# Reading a nanobody interface on a phospholipase C2 domain

A phenylalanine on a β-strand, with hydrophobic neighbors and several arginines nearby, marks this site on the C2 domain of 1-phosphatidylinositol 4,5-bisphosphate phosphodiesterase epsilon-1 from Caenorhabditis elegans. The binder is a nanobody of 112 residues. All structures and binding effects here are computed rather than measured, and may be mistaken.

Target sequence: LLYNKFLPLSKDIAGHSALLLNLTIISGQHVYPNTHYASLYVEIEVIGIHNDCVREKSKVVQRNSVNPIWNHTTQLRIACVDLAFLRIAVCDSGQNGRVVAHRVVPVKCIRPGFRHLPLRTPTNLPI

Starting nanobody: EVQLVESGGGLVQAGGSLRLSCVASGITVEYALLAWYRQPPGNERDWVATILEEAIKYADSVKGRFTVSRDNAKNTLYLQMNSLEPEDTATYYCWDMINRIWGQGTLVTVSS

Numbering runs sequentially along each chain, without an antibody numbering scheme. The phenylalanine is the target's F85, and the starting binder surrounds it with L33, T50 and L52. Each design makes one replacement in the template, meaning the best binder so far, and is compared with it.

## The strand surface and the residues around it

L33T, in CDR1, is strongly disfavored by the calculation. The binder's leucine lies against the target's I47 and F85, but with threonine no reliable bound arrangement emerges. A shorter, partly polar side chain probably cannot cover these hydrophobic residues. The template keeps L33.

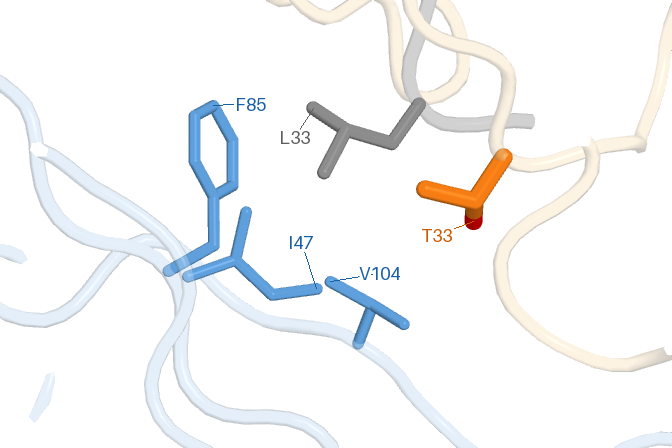
L33T is shown with the target's I47, F85 and V104, with the old side chain gray, the new one orange and target residues blue. Dashes in these pictures mark polar contacts in a single prediction; only those that persist from model to model count as bonds in the text.

I98F, in CDR3, brings a large predicted loss. The isoleucine rests on the target's R87 and V104, whereas the phenylalanine design cannot be placed with confidence. Both side chains are hydrophobic, so the trouble may be the size and shape of the ring.

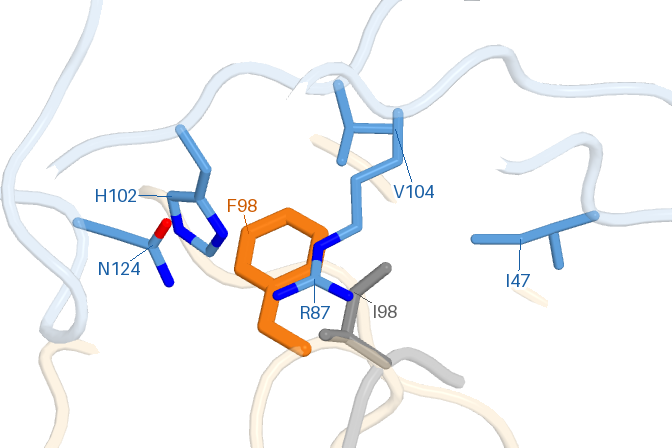
I98F is shown with the target's I47, R87, H102, V104 and N124.

V29I, in CDR1, is expected to give a stronger binder and becomes the template. Neither side chain touches the target consistently. Elsewhere, the binder's K57 comes to rest on the target's L83, while its T28 loses a hydrogen bond to the target's T123 backbone and its E53 loses a salt bridge to the target's R120. These shifts do not clearly explain the gain, though the added carbon may help seat the loop.

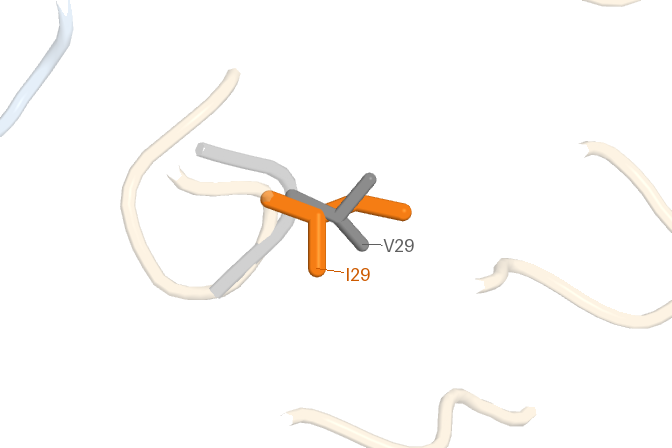
V29I is shown with no target residue near enough to draw.

M97F, in CDR3, is a predicted gain and joins V29I in the template. Methionine only grazes the target's I47, while phenylalanine sits against it. The binder's T28 also gains a backbone hydrogen bond to the target's N124. A broad, rigid ring plausibly covers the isoleucine better than a flexible chain does.

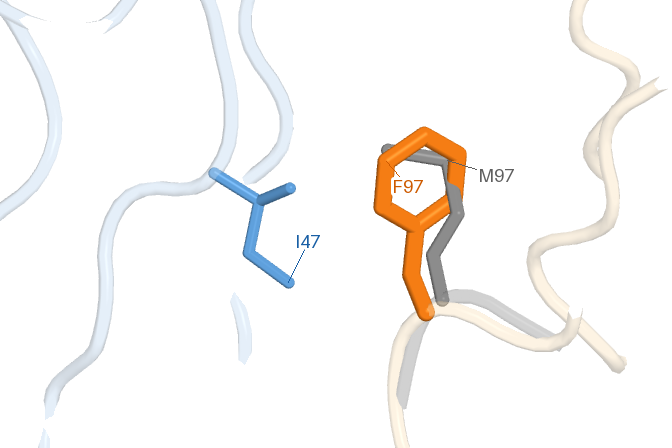
M97F is shown with the target's I47.

## The arginines and the adjoining loop

G26S, in CDR1, leaves predicted binding about the same. Serine, like glycine, only brushes the target's T123. The binder's T28 recovers its hydrogen bond to the backbone of that residue without an evident benefit, and the template keeps glycine.

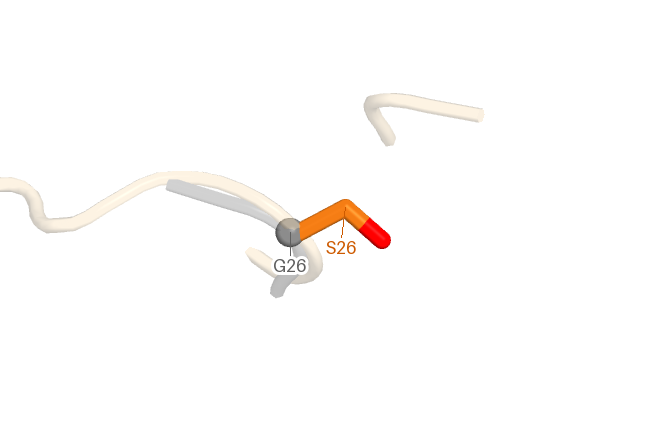
G26S is shown with no target residue within drawing range.

With E53R, in CDR2, the binder is expected to be much weaker. The glutamate forms a salt bridge with the target's R103, and arginine puts a positive charge beside that same residue. The binder's T28 regains its hydrogen bond to the target's T123 backbone, but its I27 loses contact with T123. Turning attraction into repulsion is the likely main cost.

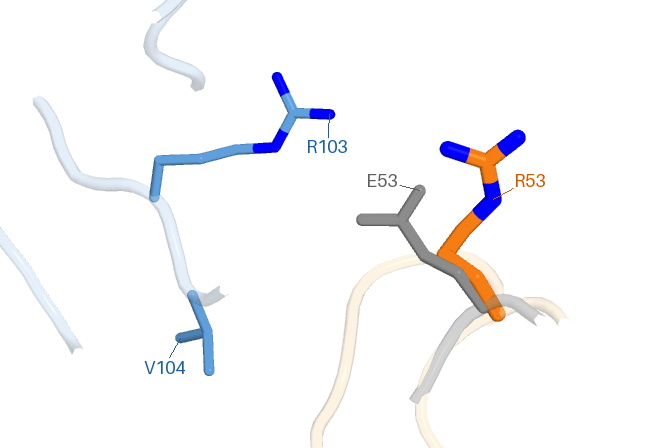
E53R is shown with the target's R103 and V104.

T28D, in CDR1, is roughly neutral in the calculation and is not carried forward. Both residues make backbone hydrogen bonds with the target's T123 and N124, and both lie against N124. Bonds made through the main chain can survive a change of side chain, which may explain the tolerance.

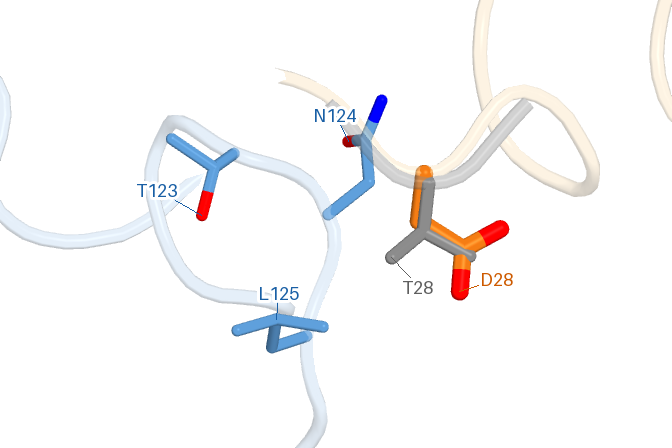
T28D is shown with the target's T123, N124 and L125.

## CDR2 along the strands

A large predicted loss follows L52I, in CDR2. The leucine nestles among the target's F85, V104, V105 and P106, and with isoleucine the model finds no dependable way to dock the binder. The two are isomers, but isoleucine branches closer to the backbone. This suggests that the spot selects for shape as well as hydrophobicity.

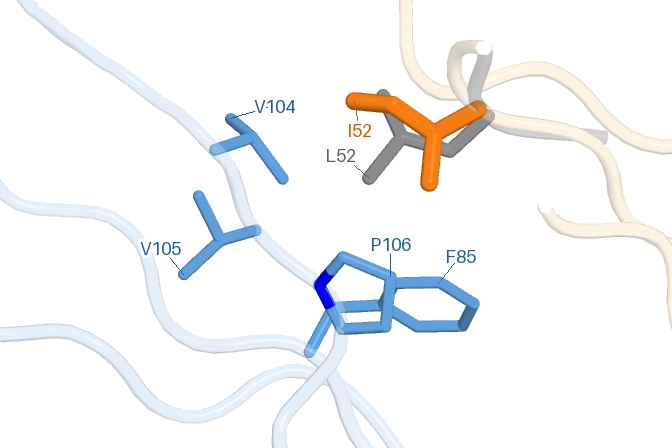
L52I is shown with the target's F85, V104, V105 and P106.

T50S, also in CDR2, is disfavored by the calculation. Threonine touches the target's F85, while serine has no lasting contact. Contacts also disappear between the binder's I27 and the target's T123, and between the binder's Y31 and the target's R103. Serine keeps the hydroxyl and drops only a methyl group, so that methyl probably helps fill the space beside the ring.

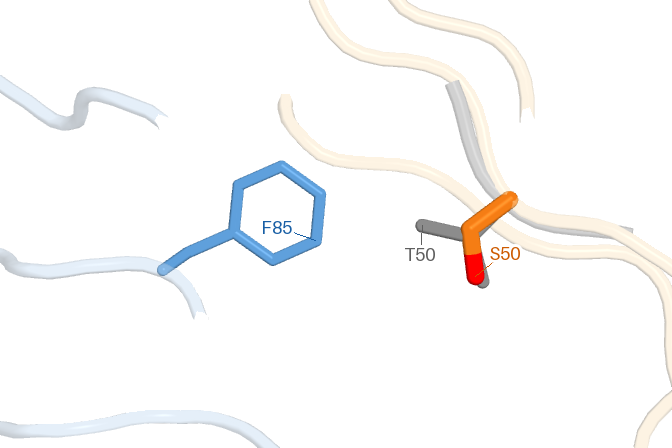
T50S is shown with the target's F85.

## The basic patch

E53I is expected to yield a weaker binder. The salt bridge to the target's R103 gives way to a glancing touch. The loss is smaller than with arginine, which fits an electrostatic reading of this position: opposite charge does best, no charge worse and like charge worst.

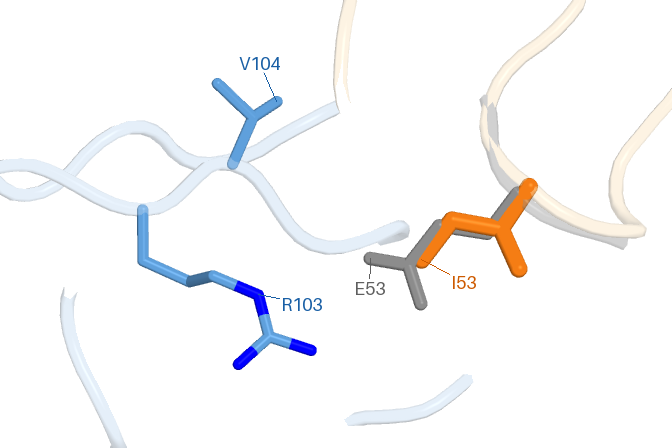
E53I is shown with the target's R103 and V104.

The calculation strongly disfavors Y31R, in CDR1. The template's tyrosine lies against the target's R103, R120 and N124. Arginine still reaches R120 and N124, but loses R103 and brings its charge close to R120. The binder's E53 gains a salt bridge to R120, while its I27 parts from the target's T123 and its T28 loses both its hydrogen bond and its packing with N124. Repulsion may unsettle the loop where a neutral aromatic ring sits comfortably.

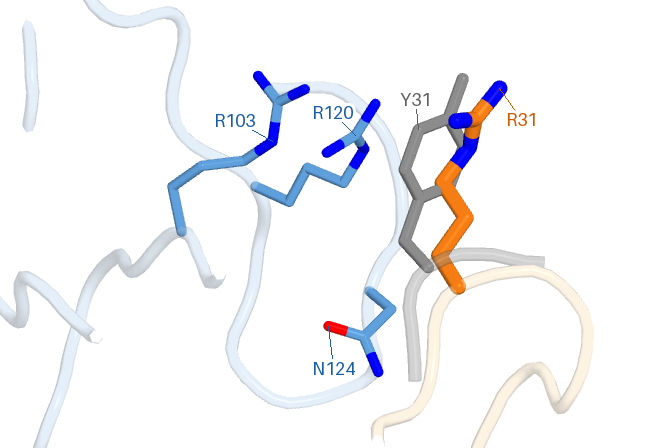
Y31R is shown with the target's R103, R120 and N124.

## The hydrophobic surface and its rim

I98L gives a large predicted loss. Isoleucine's fit against the target's R87 and V104 is replaced by a complex too uncertain to interpret. Leucine is the same size, so bulk alone cannot account for the results at this position. The binder seems to need branching near the backbone here, the reverse of its preference at position 52.

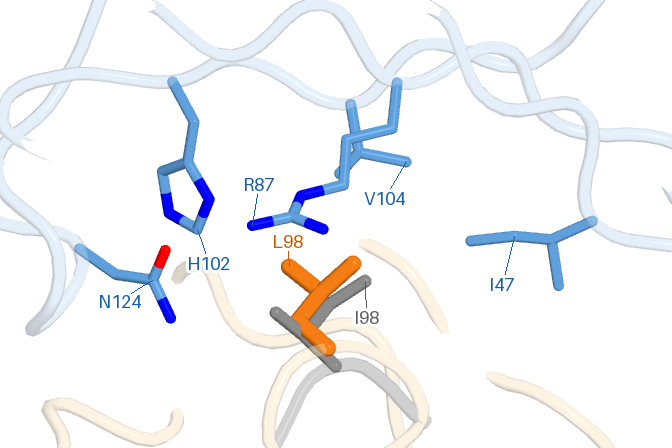
I98L is shown with the target's I47, R87, H102, V104 and N124.

A55W, in CDR2, makes no appreciable difference to predicted binding. Alanine scarcely reaches the target's P106, whereas tryptophan leans on both P106 and F85. The binder's K57 also ceases to sit near the like charge of the target's K108. The contacts do not explain why these apparent benefits bring no gain, and the template keeps alanine.

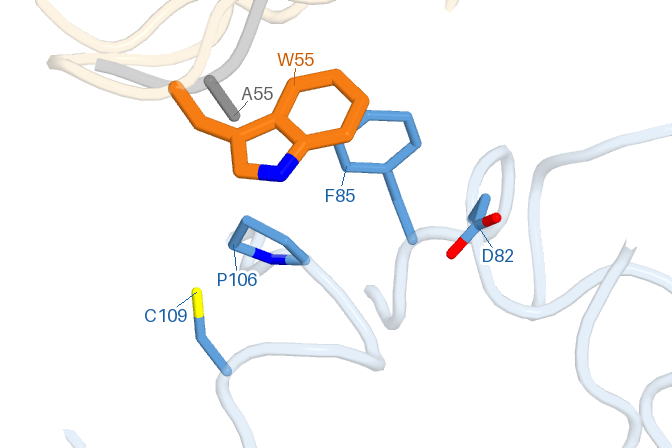
A55W is shown with the target's D82, F85, P106 and C109.

T50Y is a predicted loss. Tyrosine keeps threonine's contact with the target's F85, adds one with L83 and hydrogen-bonds to the backbone of D82. The unfavorable pairing of the binder's K57 with the target's K108 disappears too, so the contacts alone do not account for the result. Since serine also does worse, the space may suit a side chain of about threonine's size.

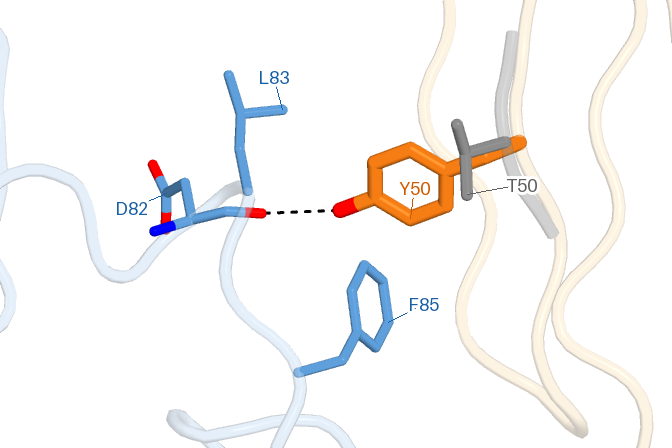
T50Y is shown with the target's D82, L83 and F85.

For I98D, the calculation points to a much weaker binder. Aspartate might in principle pair with the target's R87, but no trustworthy complex appears. It probably cannot replace isoleucine's nonpolar contact with that arginine and the target's V104. As with phenylalanine and leucine, it also lacks isoleucine's branching.

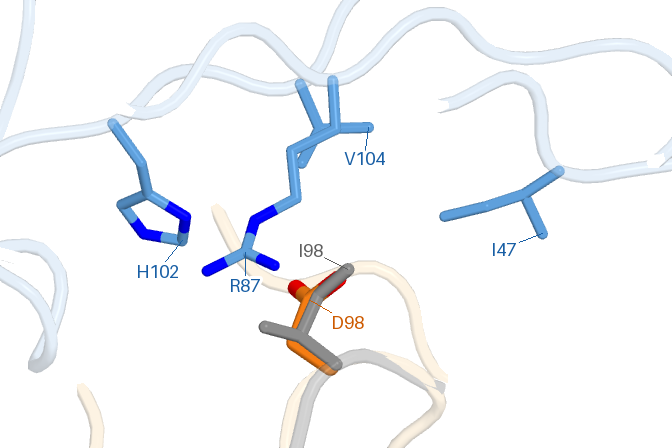
I98D, laid onto the earlier design's pose, is shown with the target's I47, R87, H102 and V104.

L52S is heavily disfavored by the calculation, and the binder's position on the target again becomes uncertain. A small polar side chain would leave the target's F85, V104, V105 and P106 poorly covered. Together with the isoleucine result, this suggests that leucine's reach and shape both matter.

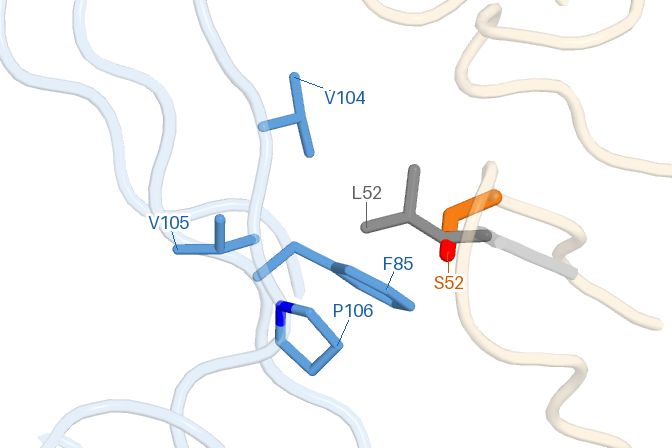
L52S is shown with the target's F85, V104, V105 and P106.

## The edges of the site

A55Y is favored by the calculation and enters the template. Where alanine only skims the target's P106, tyrosine lies against F85, P106 and the helical residues K108 and C109, and hydrogen-bonds to the backbone of D82. Tryptophan makes neither the helix contacts nor this bond, so they may account for the difference. Tyrosine at position 50 also bonds to D82 yet is disfavored, which suggests that the bond helps only when the ring fits too.

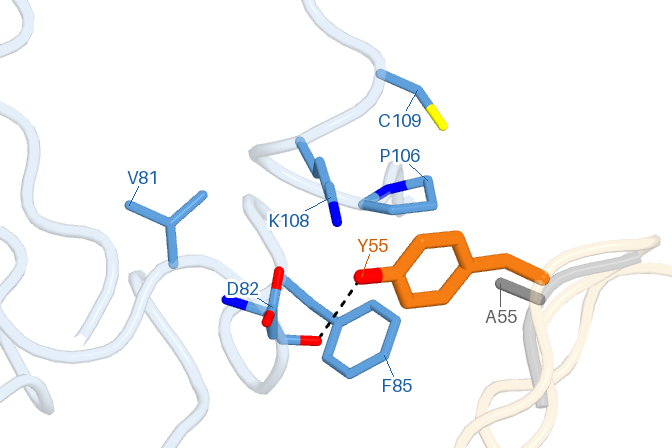
A55Y is shown with the target's V81, D82, F85, P106, K108 and C109.

G26Y leaves the prediction essentially level and is not adopted. Even this large ring makes only marginal contact with the target's T123. Glycine, serine and tyrosine fare alike, probably because the position lies at the fringe of the interface.

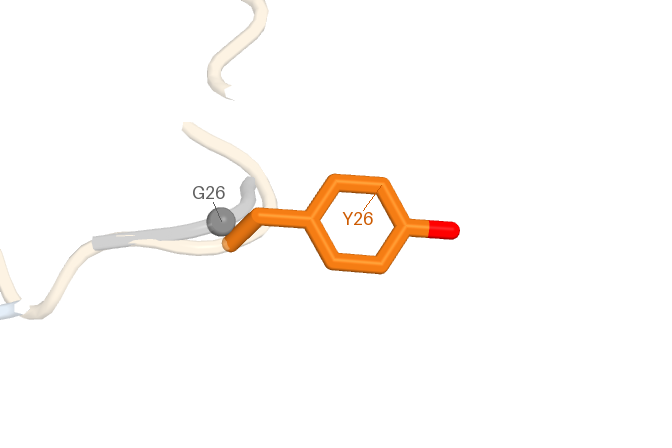
G26Y is shown with no target residue close enough to include.

## What this target asks of a binder

The best design is V29I+M97F+A55Y. It is expected to be a much stronger binder than the starting nanobody, and its interface is modelled with confidence.

Its sequence is: EVQLVESGGGLVQAGGSLRLSCVASGITIEYALLAWYRQPPGNERDWVATILEEYIKYADSVKGRFTVSRDNAKNTLYLQMNSLEPEDTATYYCWDFINRIWGQGTLVTVSS

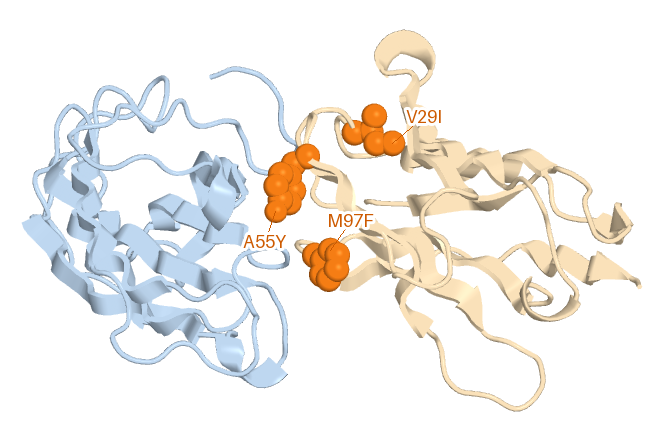
The whole final complex is shown with the target pale blue, the binder pale orange and the side chains that differ from the start as orange spheres.

The predictions favor closely fitted, largely nonpolar side chains over the target's I47, F85 and V104 to P106. On the binder, that means leucine at 33 and 52, isoleucine at 98 and threonine at 50. Around this core, they favor phenylalanine at 97 against the target's I47, and tyrosine at 55 to reach the target's helix and D82 backbone. Isoleucine at 29 is preferred too, apparently for an indirect reason.

Facing the target's R103 and R120, the predictions favor glutamate at binder position 53 and tyrosine at 31. The binder's residue 28 holds the target's T123 through its backbone and accepts threonine or aspartate, while position 26 shows no preference among the residues tried.

The changes to avoid, by these predictions, are positive charge facing the basic patch, small polar residues in the hydrophobic core, and bulky rings at binder positions 50 and 98. Even exchanging leucine and isoleucine at 52 or 98 carries a large predicted cost, so the core appears to need the matching shape as much as the matching chemistry.